# Antibody mutants against a Streptomyces Ig domain-containing protein

The target is an Ig domain-containing protein from an unclassified Streptomyces.

Target sequence, possibly a single domain: MFGDGTPPGGALSVANPGAQTCRFNQSCSIQVTASGGTAPLRLAASGLPFGLSIDPTTGRITGKPWQVGTLQVTATATDSTGASASTTFPLTVNWF

Starting antibody Fv, numbered sequentially along each chain: VH: EVKLQQSGAELVMPGASVKMSCKASGYTFTKYLIHWVKQRPGQGLEWIGAILGSGKFTSYNQKFKGKATLTVDESSSTAYMQLSSLTSEDSAVYYCARMLTESDYWGQGTTLTVSS VL: DIVMTQSQKFMSTSVGDRVSVTCKASQNIGNNLAWYQQKPGQSPKALIYSASNRASGVPDRFTGSGSGTDFTLTISNVQSEDLAKYFCQQQNSPPFTFGGGTKLEIK

Computed backbone of the complex, before any changes:
Amino acid sequence: MFGDGTPPGGALSVANPGAQTCRFNQSCSIQVTASGGTAPLRLAASGLPFGLSIDPTTGRITGKPWQVGTLQVTATATDSTGASASTTFPLTVNWF
Amino acid sequence: EVKLQQSGAELVMPGASVKMSCKASGYTFTKYLIHWVKQRPGQGLEWIGAILGSGKFTSYNQKFKGKATLTVDESSSTAYMQLSSLTSEDSAVYYCARMLTESDYWGQGTTLTVSS
Amino acid sequence: DIVMTQSQKFMSTSVGDRVSVTCKASQNIGNNLAWYQQKPGQSPKALIYSASNRASGVPDRFTGSGSGTDFTLTISNVQSEDLAKYFCQQQNSPPFTFGGGTKLEIK
């Protein structure tokens, strides 16, 4: 359950984590938090570089990115009824 | 448009070295990795390593350390791979590629034949 | 090293069929998986990235599914031009290893 969230039923939403920065080939962690909707919630992400993935139950993006530059990442939450919400944020990966 | 043009086929003697090239165009060469991949006839693909177009970063599959050496020439936007101490096991098609999560661009491959 | 296993080396099918190619990772790679098509005499081309996202220009009949360790490429309504070898690649961490490949044959 994301953010402890067994939410009581408000509209499903995904908090925008804002601009994020990681370093190439070094550990990176980004928390994506969803709220509302009907539990359980599941998180997915698109636009991530090689090496990063999102845990669908915790919403945590982790790994070591193998792509440099500014990437547009879209995180999508889906609840048990099939409702969905998304947010898009920039991830900048810098060299060493 | 992004293009990777590889050097032509090579026929070499065992024990020799060969250096093959991968000329890039259509993008800012120094900002992206070039990956190198080996494919023996009838077999799968093996990741050899990657080098940043600026030359400031290189990573090798441990299996190919000592066999392959990756270099770049920024001024000509060209990546190189040298293979040393060649044996028949090195006979393969070698690809260079720019691999990104949303797109890939592959060279046409360089066929290396090590005579027996 | 993360070992990618494609247990089916060959699959035979007919035009119009639905086939599934499987790939198993030796450890959790999240969604960091790509599927490649390699037609005879050609370089590989990506079909699917991030386990389920279709690369530009890839027909809708190609779909990817799975996450973690178990992944599937499904080809619905197989066409004669789908005769190729199909590879998975993990893109989680180097060395970025490939599966051994699955050759799809028409009968």

All structures and binding effects described here are computed, not measured.

## CDR3 loops and their neighbours around target Phe50

The first mutant carries light-chain F96I in CDR-L3, where Phe96 lies against target Phe50 and Trp66. This mutation is predicted to weaken binding greatly, so the starting design remains the template, the best design so far. No reliable pose emerges, but a small branched side chain probably cannot span these aromatic residues as a ring does.

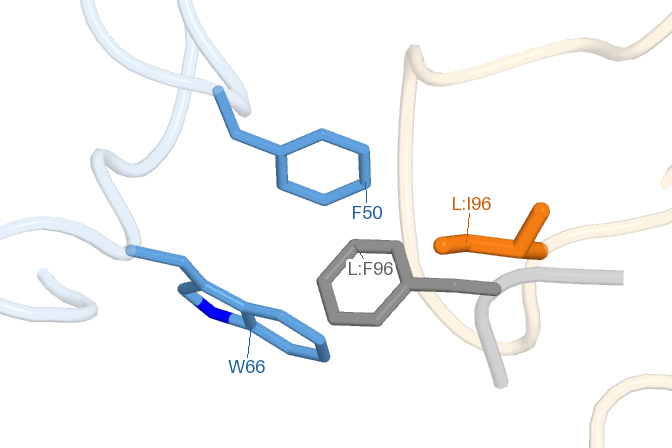
Light-chain F96I, with the old side chain gray, the new one orange, and target Phe50 and Trp66 blue. Here and below, any dashes link polar atoms that lie close in one sampled model; the text counts only contacts that most of the models share.

Heavy-chain M99Y replaces a CDR-H3 methionine that touches target Phe50. Binding is predicted to weaken. Tyrosine still meets Phe50, but heavy-chain Thr101 loses its hydrogen bond to the target Leu48 backbone. Although contacts form elsewhere, this ring may unsettle the loop.

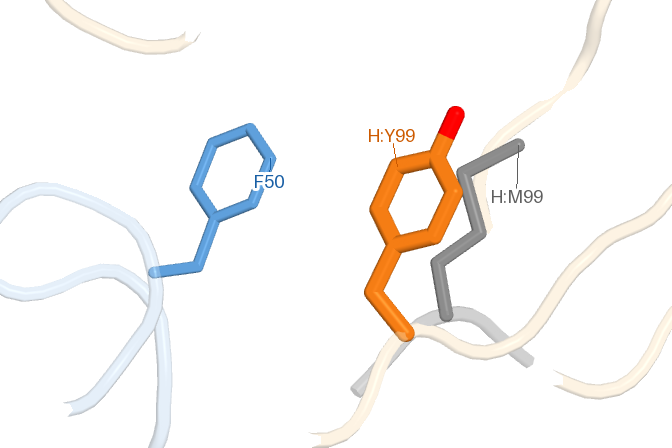
Heavy-chain M99Y beside target Phe50.

The next mutant combines heavy-chain S59Q and L100F with light-chain N32Y. Ser59 in CDR-H2 meets target Trp66, Leu100 in CDR-H3 meets target Gln67, and Asn32 in CDR-L1 grazes target Gly51, Leu52 and Ser53. The combination is predicted to weaken binding severely. Crowding by the larger side chains is plausible, but there is no dependable pose and no mutation can be singled out.

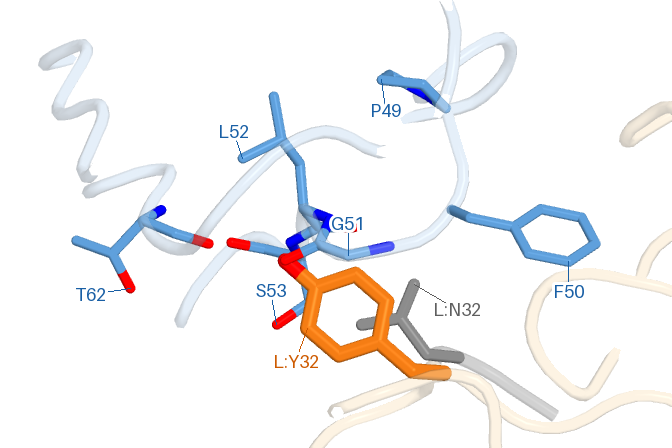
Light-chain N32Y, overlaid on the template's pose, near target Gly51, Leu52 and Ser53.

Heavy-chain L100I moves the branch point of the leucine resting on target Gln67. It is predicted to weaken binding. Isoleucine only brushes target Leu48 and Gln67, suggesting that branching close to the backbone fits poorly here.

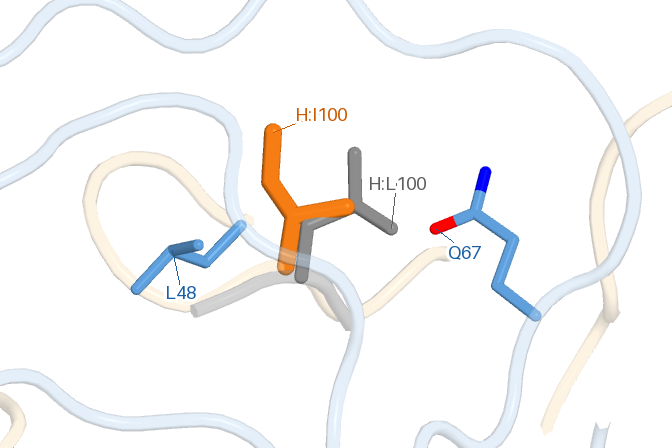
Heavy-chain L100I near target Leu48 and Gln67, with the template overlaid on the new pose.

Heavy-chain T101F alters a CDR-H3 threonine that hydrogen-bonds to the target Leu48 backbone and nestles against Leu48, Pro49 and Phe50. A large weakening of binding is predicted. The mutant cannot be placed confidently. Phenylalanine has no hydroxyl to offer the backbone, which probably contributes.

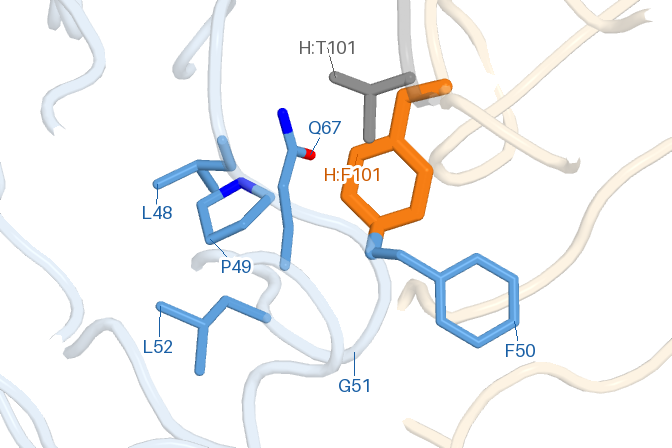
Heavy-chain T101F beside target Leu48, Pro49 and Phe50.

Heavy-chain L100Q puts an amide in place of the leucine touching target Gln67. This is predicted to strengthen binding, and the mutant becomes the template. Gln100 keeps the contact, while heavy-chain Thr101 gains hydrogen bonds to Gln67 through its backbone and side chain. A flexible polar residue may suit this polar neighbour better, even though some packing on target Phe50 is lost.

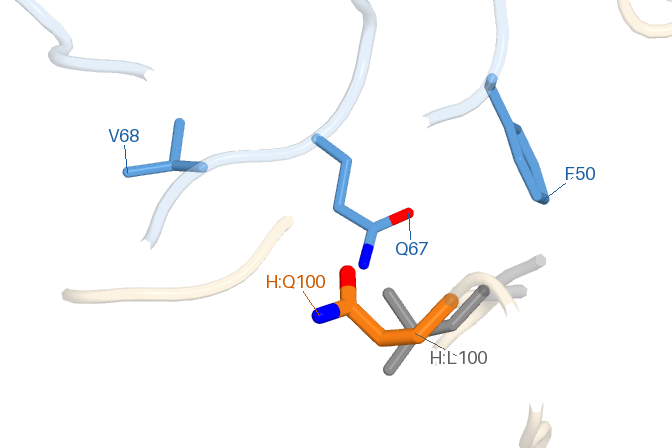
Heavy-chain L100Q with target Phe50, Gln67 and Val68.

## CDR-L1 and the target strand around Ser53

Heavy-chain I52 is introduced by L52I, together with heavy-chain M99W and light-chain N31Y. In the template, Leu52 of CDR-H2 touches target Trp95, Met99 touches target Phe50, and Asn31 of CDR-L1 skims target Ala45 and Leu52 through Ile54. The mutations are predicted to strengthen binding, and all three pass into the template.

The pose shifts. Ile52 and Trp99 keep their predecessors' partners, while Tyr31 lies against target Asp55 and Pro56. Light-chain Asn32 now hydrogen-bonds to target Ser53, and heavy-chain Glu102 engages target Ser46 and Gly47, although heavy-chain Thr101 releases target Gln67. Aromatic rings often pack well on proline, but this mutant alone cannot assign credit.

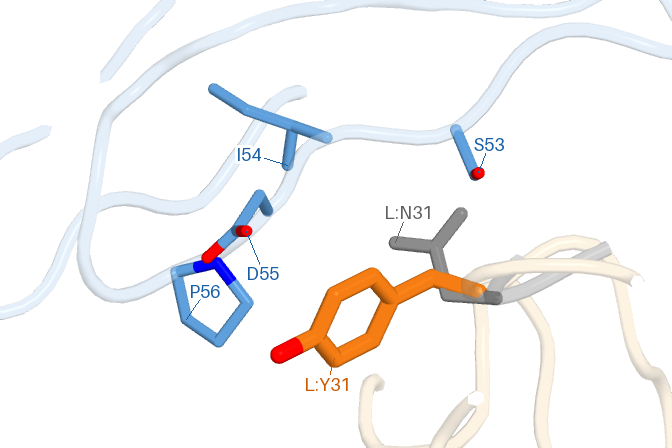
Light-chain N31Y near target Asp55 and Pro56, with the previous template overlaid on the new pose.

Light-chain Y31N reverses only the mutation facing target Asp55 and Pro56. The reversal is predicted to weaken binding. Asparagine touches target Ser53 instead, and the recently gained contacts of light-chain Asn32 and heavy-chain Glu102 disappear. This isolates a contribution from Tyr31, whose reach may steady the whole pose.

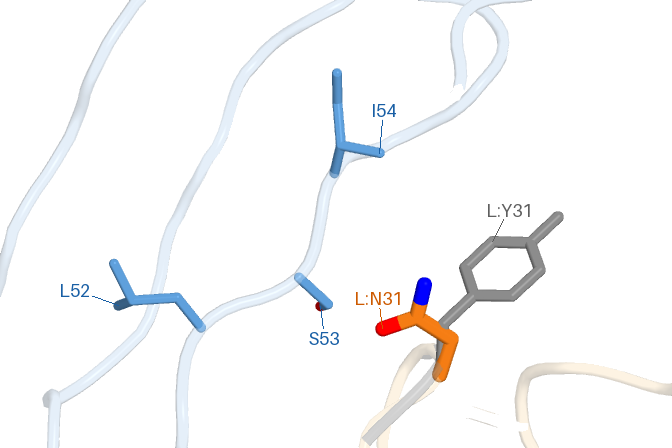
Light-chain Y31N near target Leu52, Ser53 and Ile54, with the template overlaid on the new pose.

## Target Ala45 to Leu48 and the aromatic patch at Trp66

Heavy-chain T101F is now made on the current template, where Thr101 touches target Leu48 and hydrogen-bonds to its backbone. Binding is again predicted to weaken, though less sharply. The ring keeps contact with Leu48 but cannot make the bond, and light-chain Tyr49 loses its hydrogen bond to the target Ala45 backbone. Packing alone seems a poor substitute for the hydroxyl.

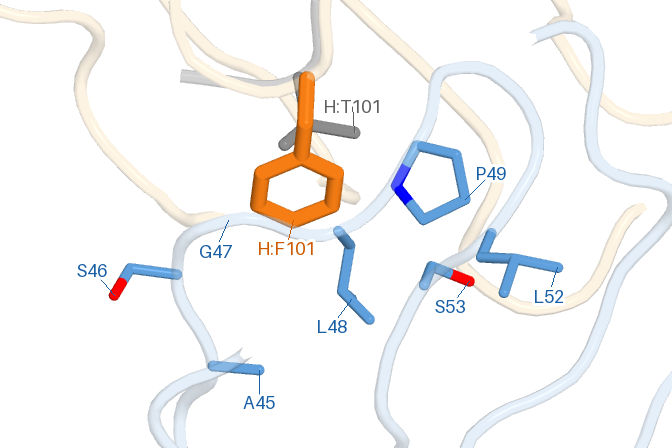
Heavy-chain T101F beside target Ala45 through Pro49.

Heavy-chain L33F enlarges a CDR-H1 leucine that sits against target Phe24 and Trp66. Predicted binding is essentially unchanged, and the template keeps leucine. Phenylalanine also reaches target Trp95, but heavy-chain Phe57 loses Trp66 and hydrogen bonds rearrange elsewhere. The gains and losses may cancel.

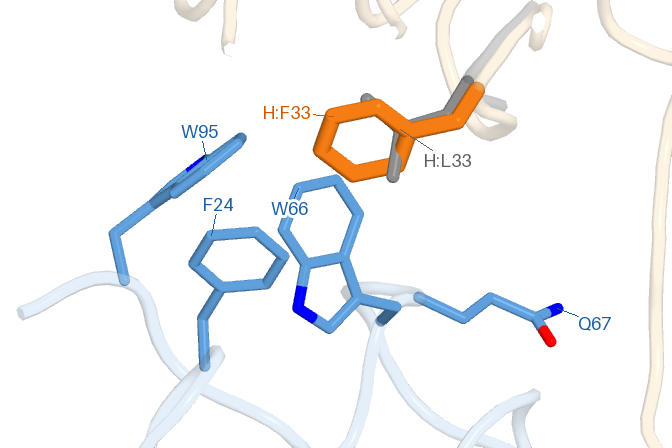
Heavy-chain L33F among target Phe24, Trp66 and Trp95.

Light-chain N53K changes a CDR-L2 asparagine in only marginal contact with target Ala44, Ala45 and Ile54. It is predicted to weaken binding greatly. Lysine finds no lasting partner, and heavy-chain Glu102 and light-chain Tyr49 lose their hydrogen bonds to the target backbone. A long, charged side chain may keep this edge from seating closely.

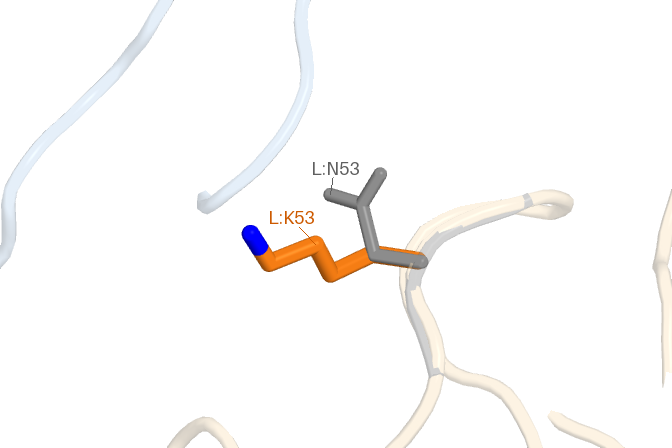
Light-chain N53K, with the template overlaid on the new pose and no target residue near enough to draw.

## The flanks at target Gln67, Trp95 and Pro56

Heavy-chain Y32F and W99E come with light-chain Y31N. Tyr32 in CDR-H1 grazes target Gln67, Trp99 rests on target Phe50, and Tyr31 meets target Asp55 and Pro56. Together they are predicted to weaken binding markedly. Phe32 settles against Gln67, Glu99 still touches Phe50, and Asn31 hydrogen-bonds to target Ser53 and the Ile54 backbone. The drop exceeds that for Y31N alone, perhaps because burying a carboxylate against phenylalanine is costly, though W99E is not isolated.

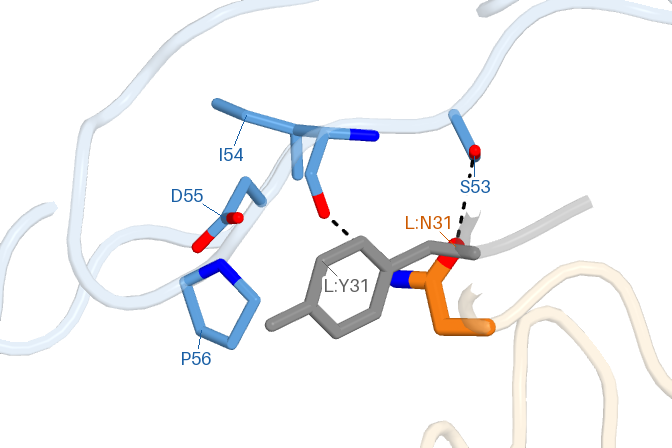
Light-chain Y31N beside target Ser53 through Pro56.

Another mutant carries heavy-chain K31N, I52L and D104N. Lys31 in CDR-H1 brushes target Val68, Ile52 contacts target Trp95, and Asp104 in CDR-H3 has no stable target partner. The prediction is that binding weakens. Asn31 skims target Gln67 and Val68, Leu52 keeps Trp95 and adds Val68, and Asn104 stays unengaged. These contacts do not explain the result.

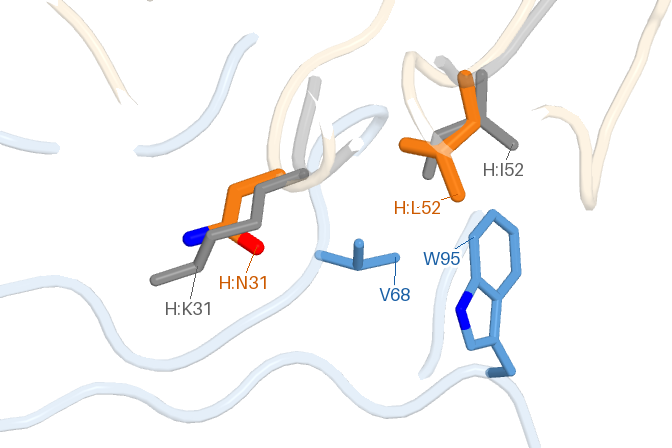
Heavy-chain I52L and K31N with target Val68 and Trp95.

Light-chain Y31H substitutes a smaller ring for the tyrosine on target Asp55 and Pro56. Binding is predicted to weaken severely. Histidine merely grazes target Ser53 and Ile54, the pose shifts, and heavy-chain Glu102 loses target Ser46 and Gly47. Aromatic character alone appears insufficient without tyrosine's reach.

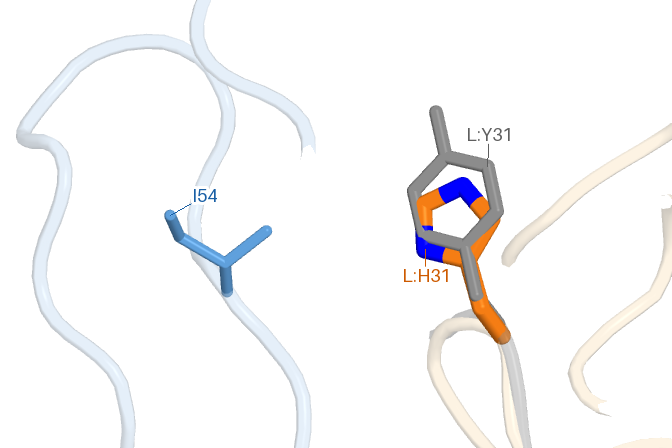
Light-chain Y31H near target Ile54, with the template overlaid on the new pose.

Heavy-chain L33Y and F57Y are paired with light-chain N92F. Leu33 and CDR-H2 Phe57 both touch target Phe24 and Trp66, Phe57 also meets target Trp95, and Asn92 in CDR-L3 brushes target Lys64. This set is predicted to weaken binding greatly. Tyr33 and Phe92 retain the old contacts, but Tyr57 keeps only Trp95. Added hydroxyls may suit this hydrophobic patch poorly, although the mutations' effects cannot be separated.

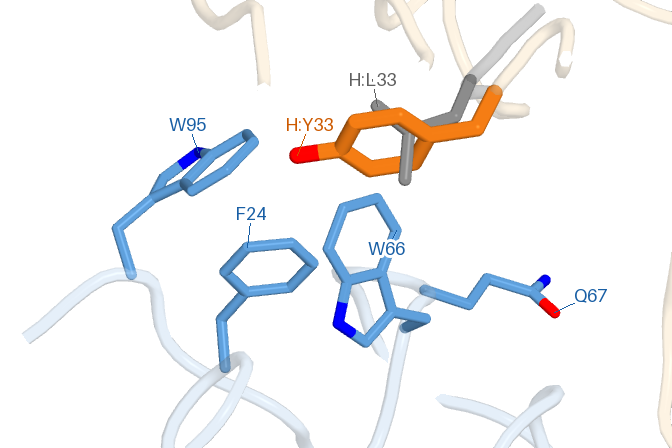
Heavy-chain L33Y among target Phe24, Trp66 and Trp95.

## The rim at target Ser46, Pro56 and Val68

Heavy-chain E102Y joins light-chain Y49L and S93E. Glu102 in CDR-H3 touches target Ser46 and hydrogen-bonds to the Gly47 backbone, framework Tyr49 bonds to the target Ala45 backbone, and Ser93 in CDR-L3 grazes target Lys64. The mutant is predicted to bind more weakly. Tyr102 lies on Ser46 and Gly47 and bonds to the backbone of Ala45 and Ser46, while Leu49 and Glu93 make no persistent contact. The light-chain losses may outweigh the new bonds.

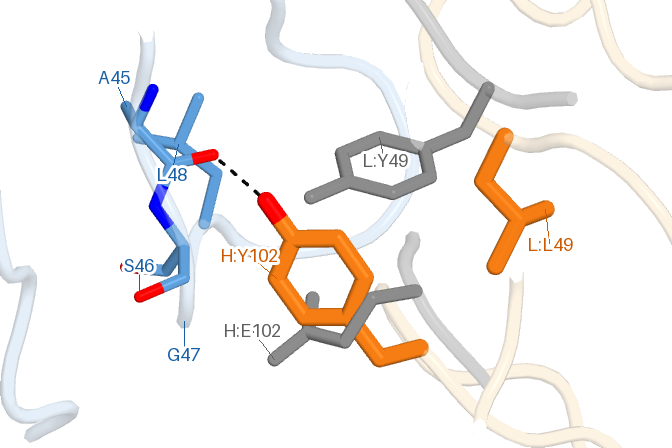
Heavy-chain E102Y and light-chain Y49L beside target Ala45 through Leu48.

Heavy-chain E102W accompanies light-chain Y31Q and F96W. The old residues respectively contact target Ser46 and Gly47, Asp55 and Pro56, and Phe50 and Trp66. A large weakening of binding is predicted. Trp102 touches target Gly47 and Leu48 without a hydrogen bond, Gln31 keeps only Pro56, and Trp96 retains its aromatic partners. Lost backbone bonding and reduced CDR-L1 packing could both contribute.

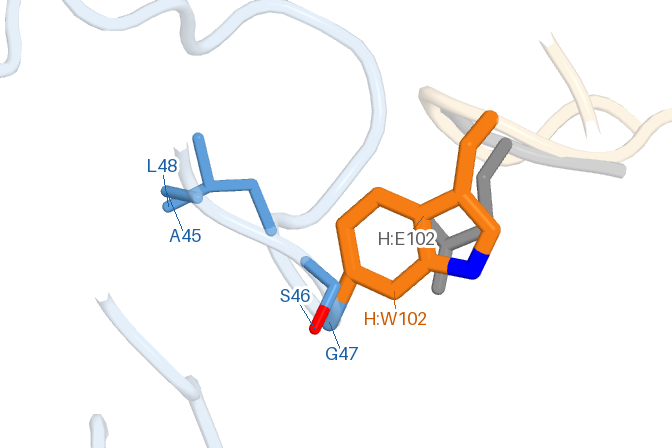
Heavy-chain E102W beside target Ala45 through Leu48.

Heavy-chain T28I and I52F are combined with light-chain Y31N. Thr28 in CDR-H1 has no consistent target contact, Ile52 meets target Trp95, and Tyr31 covers target Asp55 and Pro56. These mutations are predicted to weaken binding. Ile28 stays unengaged, Phe52 adds target Val68, and Asn31 only skims target Ser53 through Pro56. The result resembles Y31N alone, so losing tyrosine may be explanation enough.

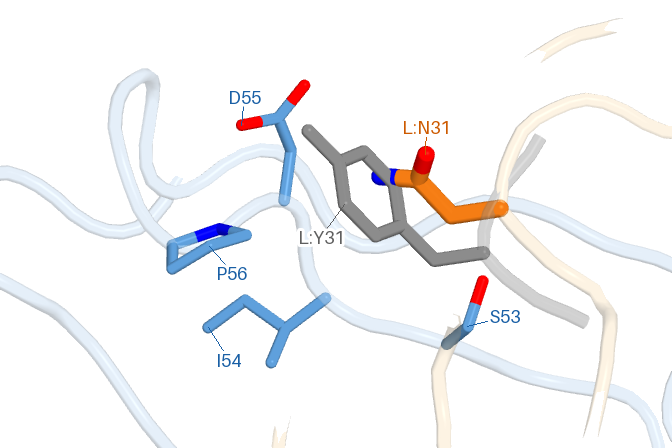
Light-chain Y31N with target Ser53, Ile54, Asp55 and Pro56.

## The whole interface

The best design carries heavy-chain L52I, M99W and L100Q with light-chain N31Y, which together are predicted to strengthen binding greatly over the start.

Its sequence is: VH: EVKLQQSGAELVMPGASVKMSCKASGYTFTKYLIHWVKQRPGQGLEWIGAIIGSGKFTSYNQKFKGKATLTVDESSSTAYMQLSSLTSEDSAVYYCARWQTESDYWGQGTTLTVSS VL: DIVMTQSQKFMSTSVGDRVSVTCKASQNIGYNLAWYQQKPGQSPKALIYSASNRASGVPDRFTGSGSGTDFTLTISNVQSEDLAKYFCQQQNSPPFTFGGGTKLEIK

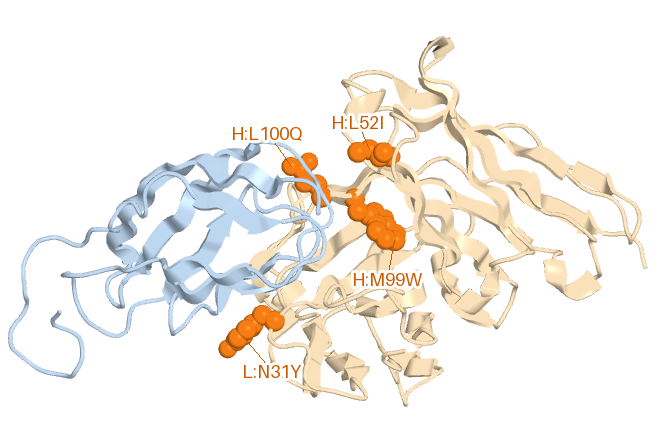
The final complex, with the target pale blue, the binder pale orange, and side chains that differ from the start as orange spheres.

The predictions favor hydrophobic cover for the target's aromatic residues. Heavy-chain Leu33, Ile52 and Phe57 cover the patch of target Phe24, Trp66 and Trp95, and phenylalanine serves about equally at heavy-chain position 33. Light-chain Phe96 spans target Phe50 and Trp66 and is much preferred to isoleucine. Heavy-chain Trp99 also meets Phe50, although neither it nor Ile52 has an isolated benefit, and tyrosine at position 99 fares worse than methionine.

The clearest predicted gains come from glutamine at heavy-chain position 100 and from tyrosine at light-chain position 31, which reaches target Asp55 and Pro56. Along the target backbone from Ala45 to Leu48, the favored design offers hydrogen-bonding side chains: heavy-chain Thr101 and Glu102 and light-chain Tyr49, with the most direct evidence for threonine.

The predictions argue against phenylalanine at heavy-chain position 101, lysine at light-chain position 53, and shorter residues at light-chain position 31. Less certainly, they discourage charge against target Phe50 and added hydroxyls in the aromatic patch. They favor preserving packing and backbone hydrogen bonds together, since an extra contact in one place often comes with a loss in another.